# Nanobody design against a Streptomyces ATP-binding cassette protein

The target is an ATP-binding cassette domain-containing protein from Streptomyces, and the sequence used here may be just one domain of it. The site combines a helical surface, rich in both hydrocarbon side chains and arginines, with the loops beside it. The binder is a nanobody (VHH).

Target sequence: FQAFNLLPTLTALENITLPMDIAGRKPDAEWLNRVVETVGLAGRLKHRPTELSGGQQQRVAVARALAARPEIIFGDEPTGNLDSR

Starting binder sequence: QVQLVESGGGLVQAGGSLRLSCAVSGRTSGIKMIGWFRQAPGKEREFVAGIFIRDGTLYVADSAKGRFTISRDNAKNSVYLQMDSLKPEDTALYYCAALRRSDDSDPSDDDVELYWGQGTQVTVSS

Structure prediction before any mutation:
């Protein structure tokens, strides 16, 4: 799976943010934290690929694909938080 | 283990619509995120749309904004991708993916597993 093509000299976090860094865009900090928590990499952000399992490397690649903050449409809650009571 | 089975792909004319389905089975408790990725020949697999399970937040990649809608049906354990206004550039193998945290282990970053389906082909002709 080509998503494992992580740069070995960069940390997991640096690999995750790399596409935005190249584009000159800043990552949204709240979104990035949510992505990292969701893929289960919060304790591994300073590790380099040689320090990660194959499964962890794949999750870094997934986080990299998500890091550019996609358009958030709405949550599972009803429109406008009508059900949030 | 989680099994993901995609269906609904096919050949469609540009401007047309398709609805992809992802049937989720196995140990589904602990799934944190489920979504769709796609891969065109010679390109990297890219994110399309996803759902955070805890709060149901939906998100869609910029390339699909306004055209694709992700939804789920908990009773059927299924996630759907409604694709409208299809373009030839949308031609790809579409994969369902899930991130699952094990309920049986101590909380740690190593407890998250990533699962992929086999993919369903979408081909959009002009």

Residues are numbered sequentially along each chain, not by an antibody scheme. All structures and changes in binding described here are computed, and none is measured.

In the starting model, the binder's CDR1 and CDR2 lie against target W31, R34, T38 and L66, with CDR2 also running alongside the target loop around I73. CDR3 reaches target V39, R44, Q56 and R59, and the framework adds contacts of its own. Each mutant is made from the running best and compared with it. Replacements are always in the binder.

## CDR3 near target T38 and R44

The first entry is the R101H mutant, and the predicted verdict is an equivalent binder. In CDR3, binder R101 only grazes target E37 and G40. The shorter histidine rests against target T38 and hydrogen bonds to its backbone. The new bond brings no evident gain, perhaps because it replaces one that the backbone could make with water. R101 stays.

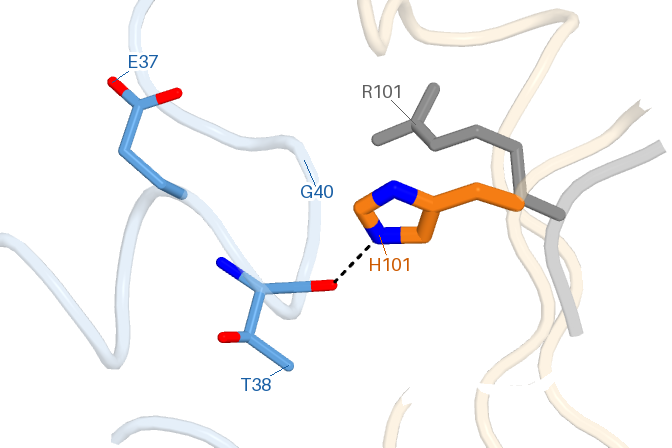
Binder R101H near target E37, T38 and G40, with the old side chain gray, the new one orange and target residues blue. The close-ups each come from a single predicted structure, whose polar contacts are dashed; some don't hold up in repeat predictions, and the text doesn't count them.

If D110G is introduced into the binder, binding to the target is expected to weaken. Binder D110, also in CDR3, forms a salt bridge with target R44 and a hydrogen bond with target Q56. The glycine mutant cannot be placed reliably on the target, so its contacts are unknown. Glycine removes the negative charge facing this basic patch and makes the loop more flexible, and either could account for the loss. D110 is kept.

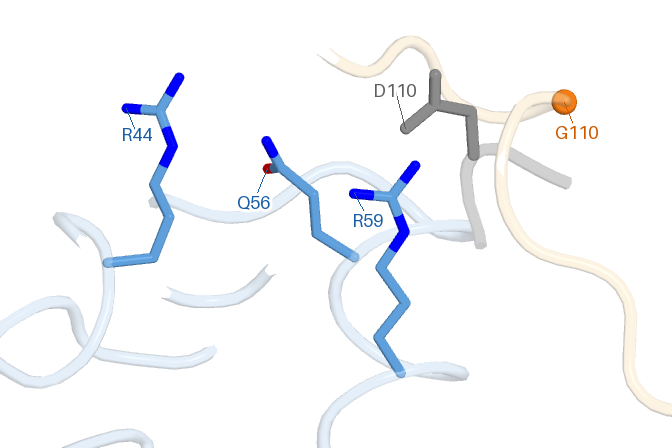
Binder D110G with target R44, Q56 and R59.

## CDR2 between the target's helices and loop

Against the running best, Y59W likely wins on predicted binding. Binder Y59 in CDR2 lies against target W31, L66, P70 and I72. Tryptophan keeps W31 and L66, while binder K32 gains a hydrogen bond to the backbone of target E37. Although the new residue touches less of the loop, its broader ring system may cover the hydrophobic surface of the helices more effectively. W59 is carried forward.

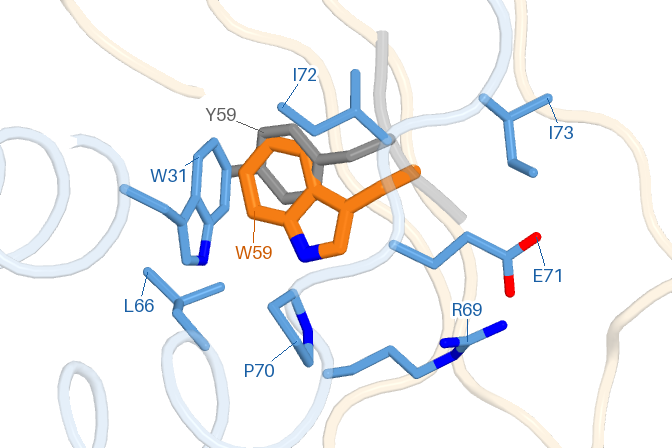
Binder Y59W among target W31, L66, P70 and I72.

The computed affinity of the I34V and W59Y double mutant, set against the running best, comes out behind. Binder position 34, in CDR1, has no lasting contact with the target as either isoleucine or valine. The restored tyrosine touches target W31 and I72 and hydrogen bonds to target R34, but gives up L66. Binder M33 gains contact with target T38. The result agrees with a preference for tryptophan at 59, though I34V may contribute. Neither replacement is kept.

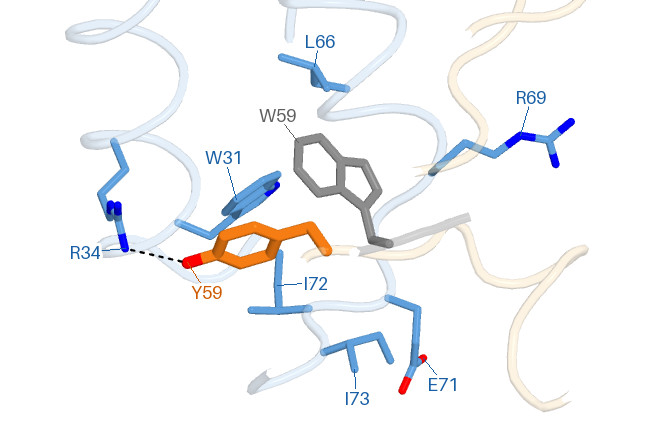
Binder W59Y with target W31, R34, L66 and I72.

Under L58G, modelled affinity for the target holds steady. Binder L58 in CDR2 pairs with target I73 through a backbone hydrogen bond, whereas glycine only brushes target I73, F74 and G75. Elsewhere, binder M33 gains target T38, binder F37 loses target V62, and binder W59 loses target L66. Since the whole side chain can go at no clear cost, leucine itself seems to contribute little. The running best retains L58.

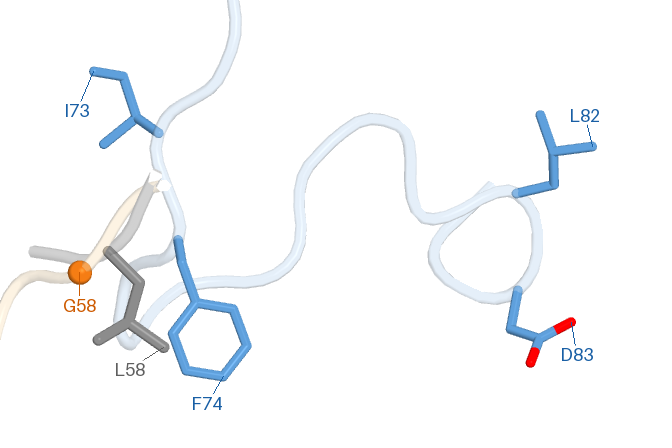
Binder L58G beside target I73 and F74.

For the I53P mutant, the predicted verdict is an equivalent binder. Neither isoleucine nor proline at this CDR2 position engages the target consistently. Binder K32 loses its contact with target T38 and its hydrogen bond to the backbone of target E37, a bond that binder R101 now makes instead. The loop appears to tolerate proline's restricted backbone, but the replacement is not adopted here.

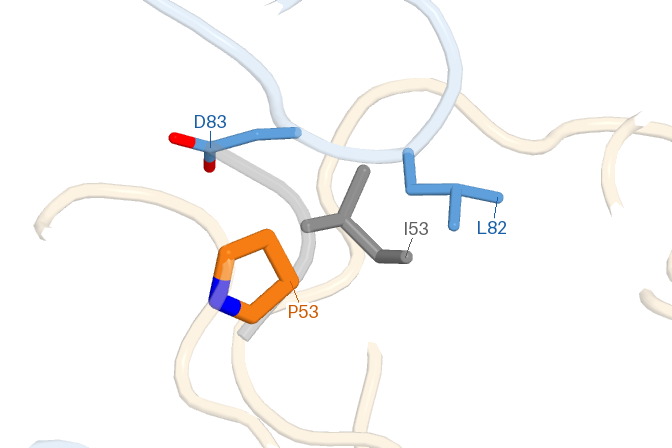
Binder I53P with target L82 and D83.

If F52Y is introduced, the prediction is that binding will weaken. Binder F52 in CDR2 nestles against target W31, R34 and T38, and tyrosine holds on to T38 alone. The only chemical difference is a hydroxyl, which suggests a close-fitting space where an extra atom displaces the ring. F52 stays.

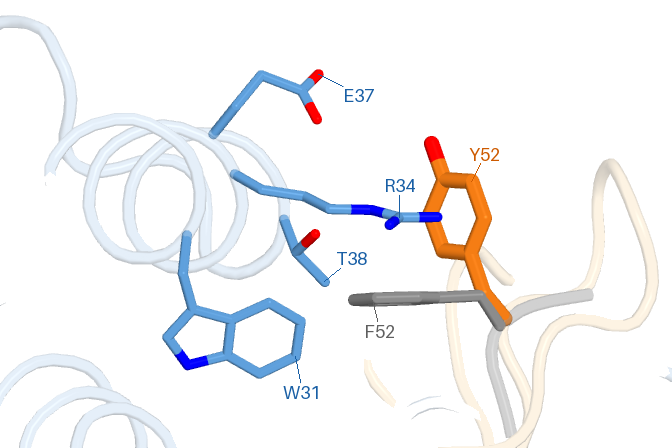
Binder F52Y against target W31, R34 and T38.

## CDR3 at target V39 and the edge of CDR2

Against the running best, L99Q likely loses on binding, by a large predicted margin. Binder L99 in CDR3 sits against target V39 and R59, where it can cover valine and the hydrocarbon portion of arginine. With glutamine, the modelling finds no dependable arrangement of the complex. A long, flexible side chain ending in an amide is plausibly a poor match for this surface. L99 is kept.

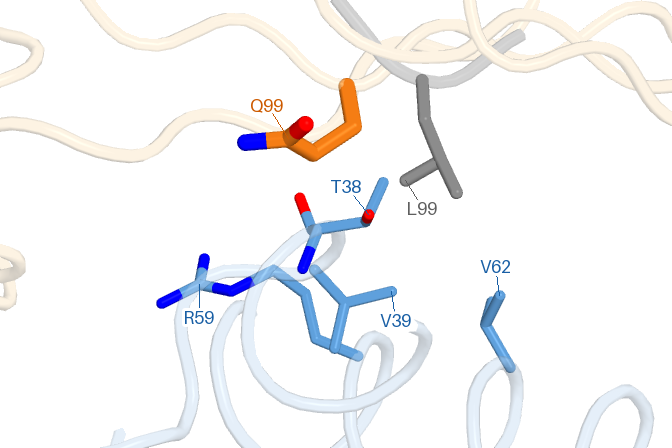
Binder L99Q with target T38, V39, R59 and V62.

The predicted affinity of the L58Y and L99T double mutant comes out even with the running best. Tyrosine at binder 58 trades the backbone bond to target I73 for contact with target F74. Threonine at binder 99 leaves target V39 and R59 and hydrogen bonds to the backbone of target T38. Binder M33 gains target T38 and binder D109 bonds to the backbone of target A42, while binder K32 loses target E37 and T38.

Position 99 may therefore accept a polar group if the side chain is compact and finds a partner. It is also possible that one replacement offsets the other. Neither is carried forward.

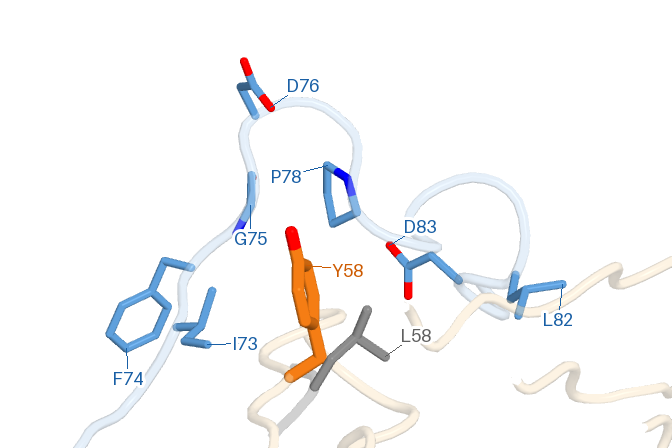
Binder L58Y beside target I73, F74 and G75.

## CDR2 around target R34

Under T57S, predicted affinity for the target goes down. Binder T57 in CDR2 hydrogen bonds to target R34. Serine also has a hydroxyl, yet it makes only glancing contact with that arginine, and the binder settles in a different position. Threonine's methyl group probably helps to orient the hydroxyl and steady the loop. T57 stays.

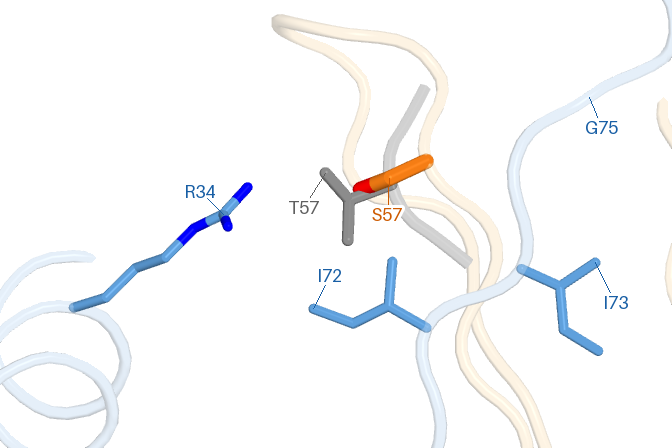
Binder T57S with target R34, I72 and I73.

The entry for the G56A mutant carries a predicted verdict of equivalent binder. Binder G56 in CDR2 skims target P78, and alanine makes no persistent contact. In the framework, binder W116 gains a hydrogen bond to target Q58, while binder K65 stops resting against target E71. The loop seems to have room for a methyl group without benefiting from it, and G56 remains.

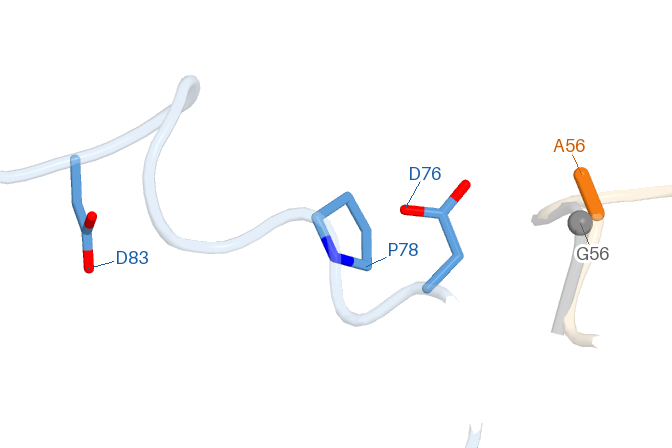
Binder G56A near target D76 and P78.

If F52W and L58M are introduced together, binding is computed to weaken. Tryptophan at binder 52 keeps target R34 and T38 but loses W31. Methionine at binder 58 touches target G75 in place of the backbone bond to I73, and binder W59 loses target L66. The two effects cannot be separated. Position 58 has been tolerant in other mutants, however, and both larger rings at 52 lose W31, so crowding at 52 is the likelier cause. Both replacements are dropped.

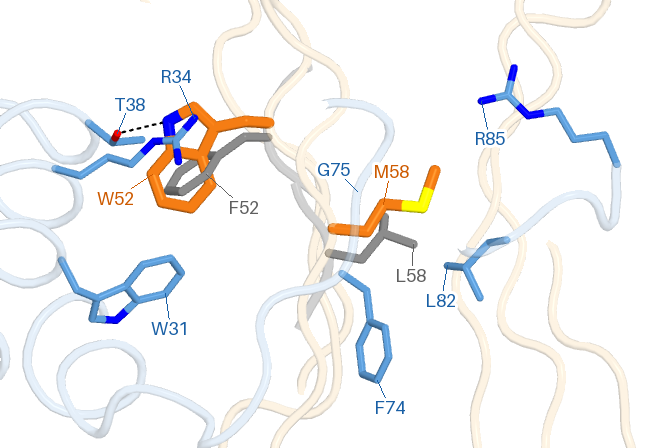
Binder F52W and L58M with target W31, R34, T38 and G75.

## CDR3 and CDR1 along the helical face

Against the running best, V112T likely wins on modelled binding. Binder V112 in CDR3 contacts target V39 and G40, and its backbone hydrogen bonds to target R59. Threonine keeps V39 and the backbone bond but no longer touches G40. No new interaction explains the gain. One possibility is that swapping a methyl for a hydroxyl preserves the branched shape while better suiting the polar surroundings of the arginine. T112 is carried forward.

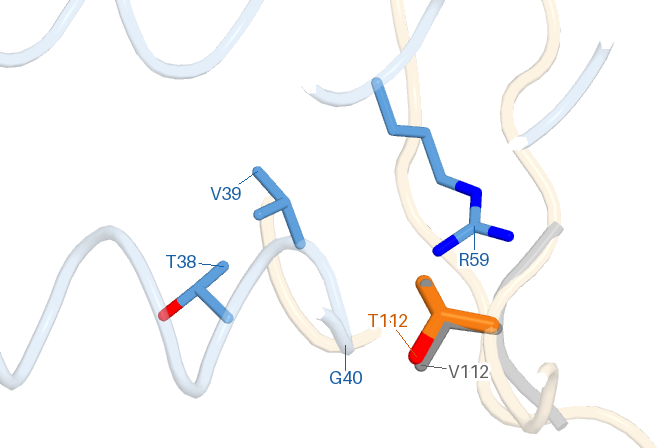
Binder V112T with target V39, G40 and R59.

The expected affinity of the K32H and D109Y double mutant, set against the running best, comes out behind. Binder K32 in CDR1 hydrogen bonds to the backbone of target E37 and T38 and lies against T38. Histidine keeps only the T38 interactions. Binder D109 in CDR3 forms a salt bridge with target R44, whereas tyrosine finds no regular partner, and the binder moves on the target. Losing an acid near R44 echoes D110G, but either replacement could be responsible. Neither is kept.

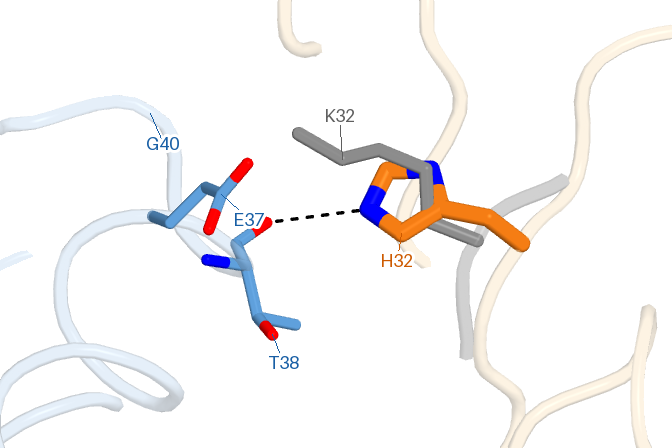
Binder K32H beside target E37, T38 and G40.

Under M33N, computed affinity for the target goes down sharply. Binder M33 in CDR1 rests against target L66, and the shorter, polar asparagine touches target T38 instead. Binder K32 loses its bond to target E37 and its close fit against T38, while binder F47 gains target P70. The likely cost is the loss of hydrophobic cover over L66, with an amide left in its place. M33 is retained.

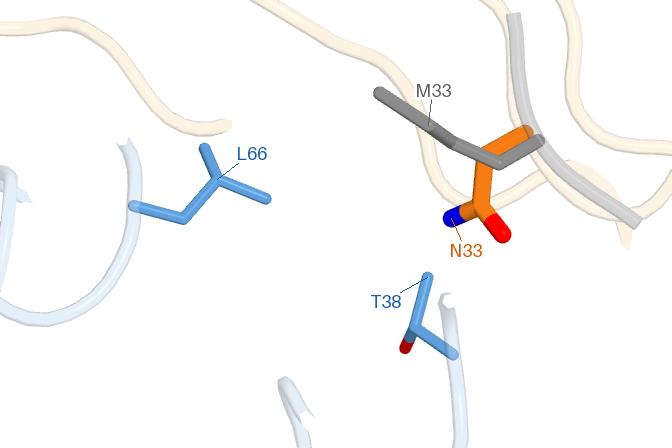
Binder M33N with target T38 and L66.

For the M33F and I53P double mutant, the predicted verdict is an improved binder. Phenylalanine at binder 33 lies against target L66, as methionine does, and proline at binder 53 again stays clear of the target. Binder K65 gains a salt bridge with target E71. A rigid hydrophobic ring may fit against L66 better than a flexible chain. The earlier tie for I53P alone points toward M33F, but that test used a different running best, and M33F is not tried alone. Both replacements are carried forward.

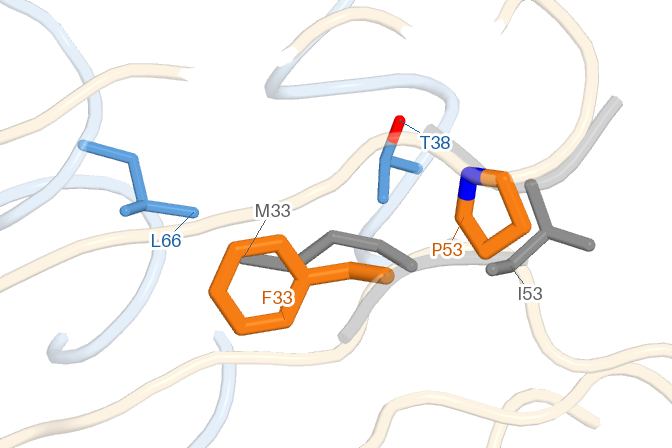
Binder M33F and I53P, shown with target T38 and L66.

## The resulting design

The overall best design carries M33F, I53P, Y59W and V112T. It is predicted to bind far better than the starting nanobody, and its interface is modelled with confidence.

Final binder sequence: QVQLVESGGGLVQAGGSLRLSCAVSGRTSGIKFIGWFRQAPGKEREFVAGIFPRDGTLWVADSAKGRFTISRDNAKNSVYLQMDSLKPEDTALYYCAALRRSDDSDPSDDDTELYWGQGTQVTVSS

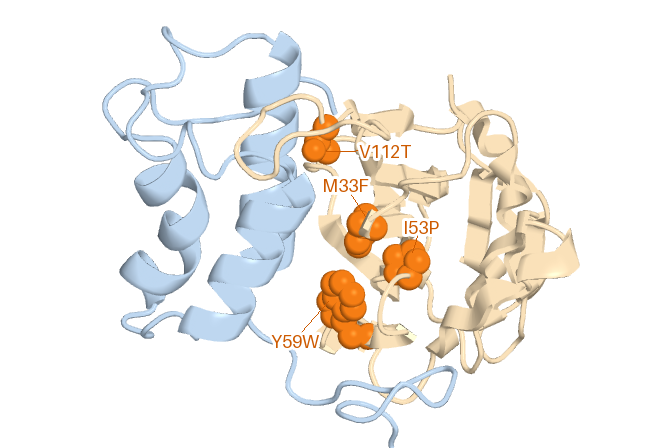
The whole final complex, with the target pale blue, the binder pale orange and the side chains that differ from the start as orange spheres.

## What the target wants from a binder

The predictions favor hydrophobic side chains of the appropriate size over the target's helices. Binder position 33 suits phenylalanine or methionine against target L66. Position 52 favors phenylalanine against target W31, R34 and T38, and position 59 favors tryptophan, which lies on target W31 and P70 in the final model. Leucine at binder 99 covers target V39 and R59, with threonine a possible alternative seen only in a double mutant.

Around these, the predictions favor polar partners for the target's arginines. In the final model, binder D110 forms salt bridges with target R44 and R59, and binder T112 bonds to R59 through its backbone. Binder T57 hydrogen bonds to target R34, which also pairs with binder D55, a position not varied here. Binder positions 53, 56, 58 and 101 appear more forgiving.

The predictions disfavor asparagine at binder 33, glutamine at 99, rings larger than phenylalanine at 52, serine at 57 and removal of the acid at 110. An added hydrogen bond does not by itself bring better predicted binding, so the hydrophobic fit and the arginine pairings are the features to preserve first.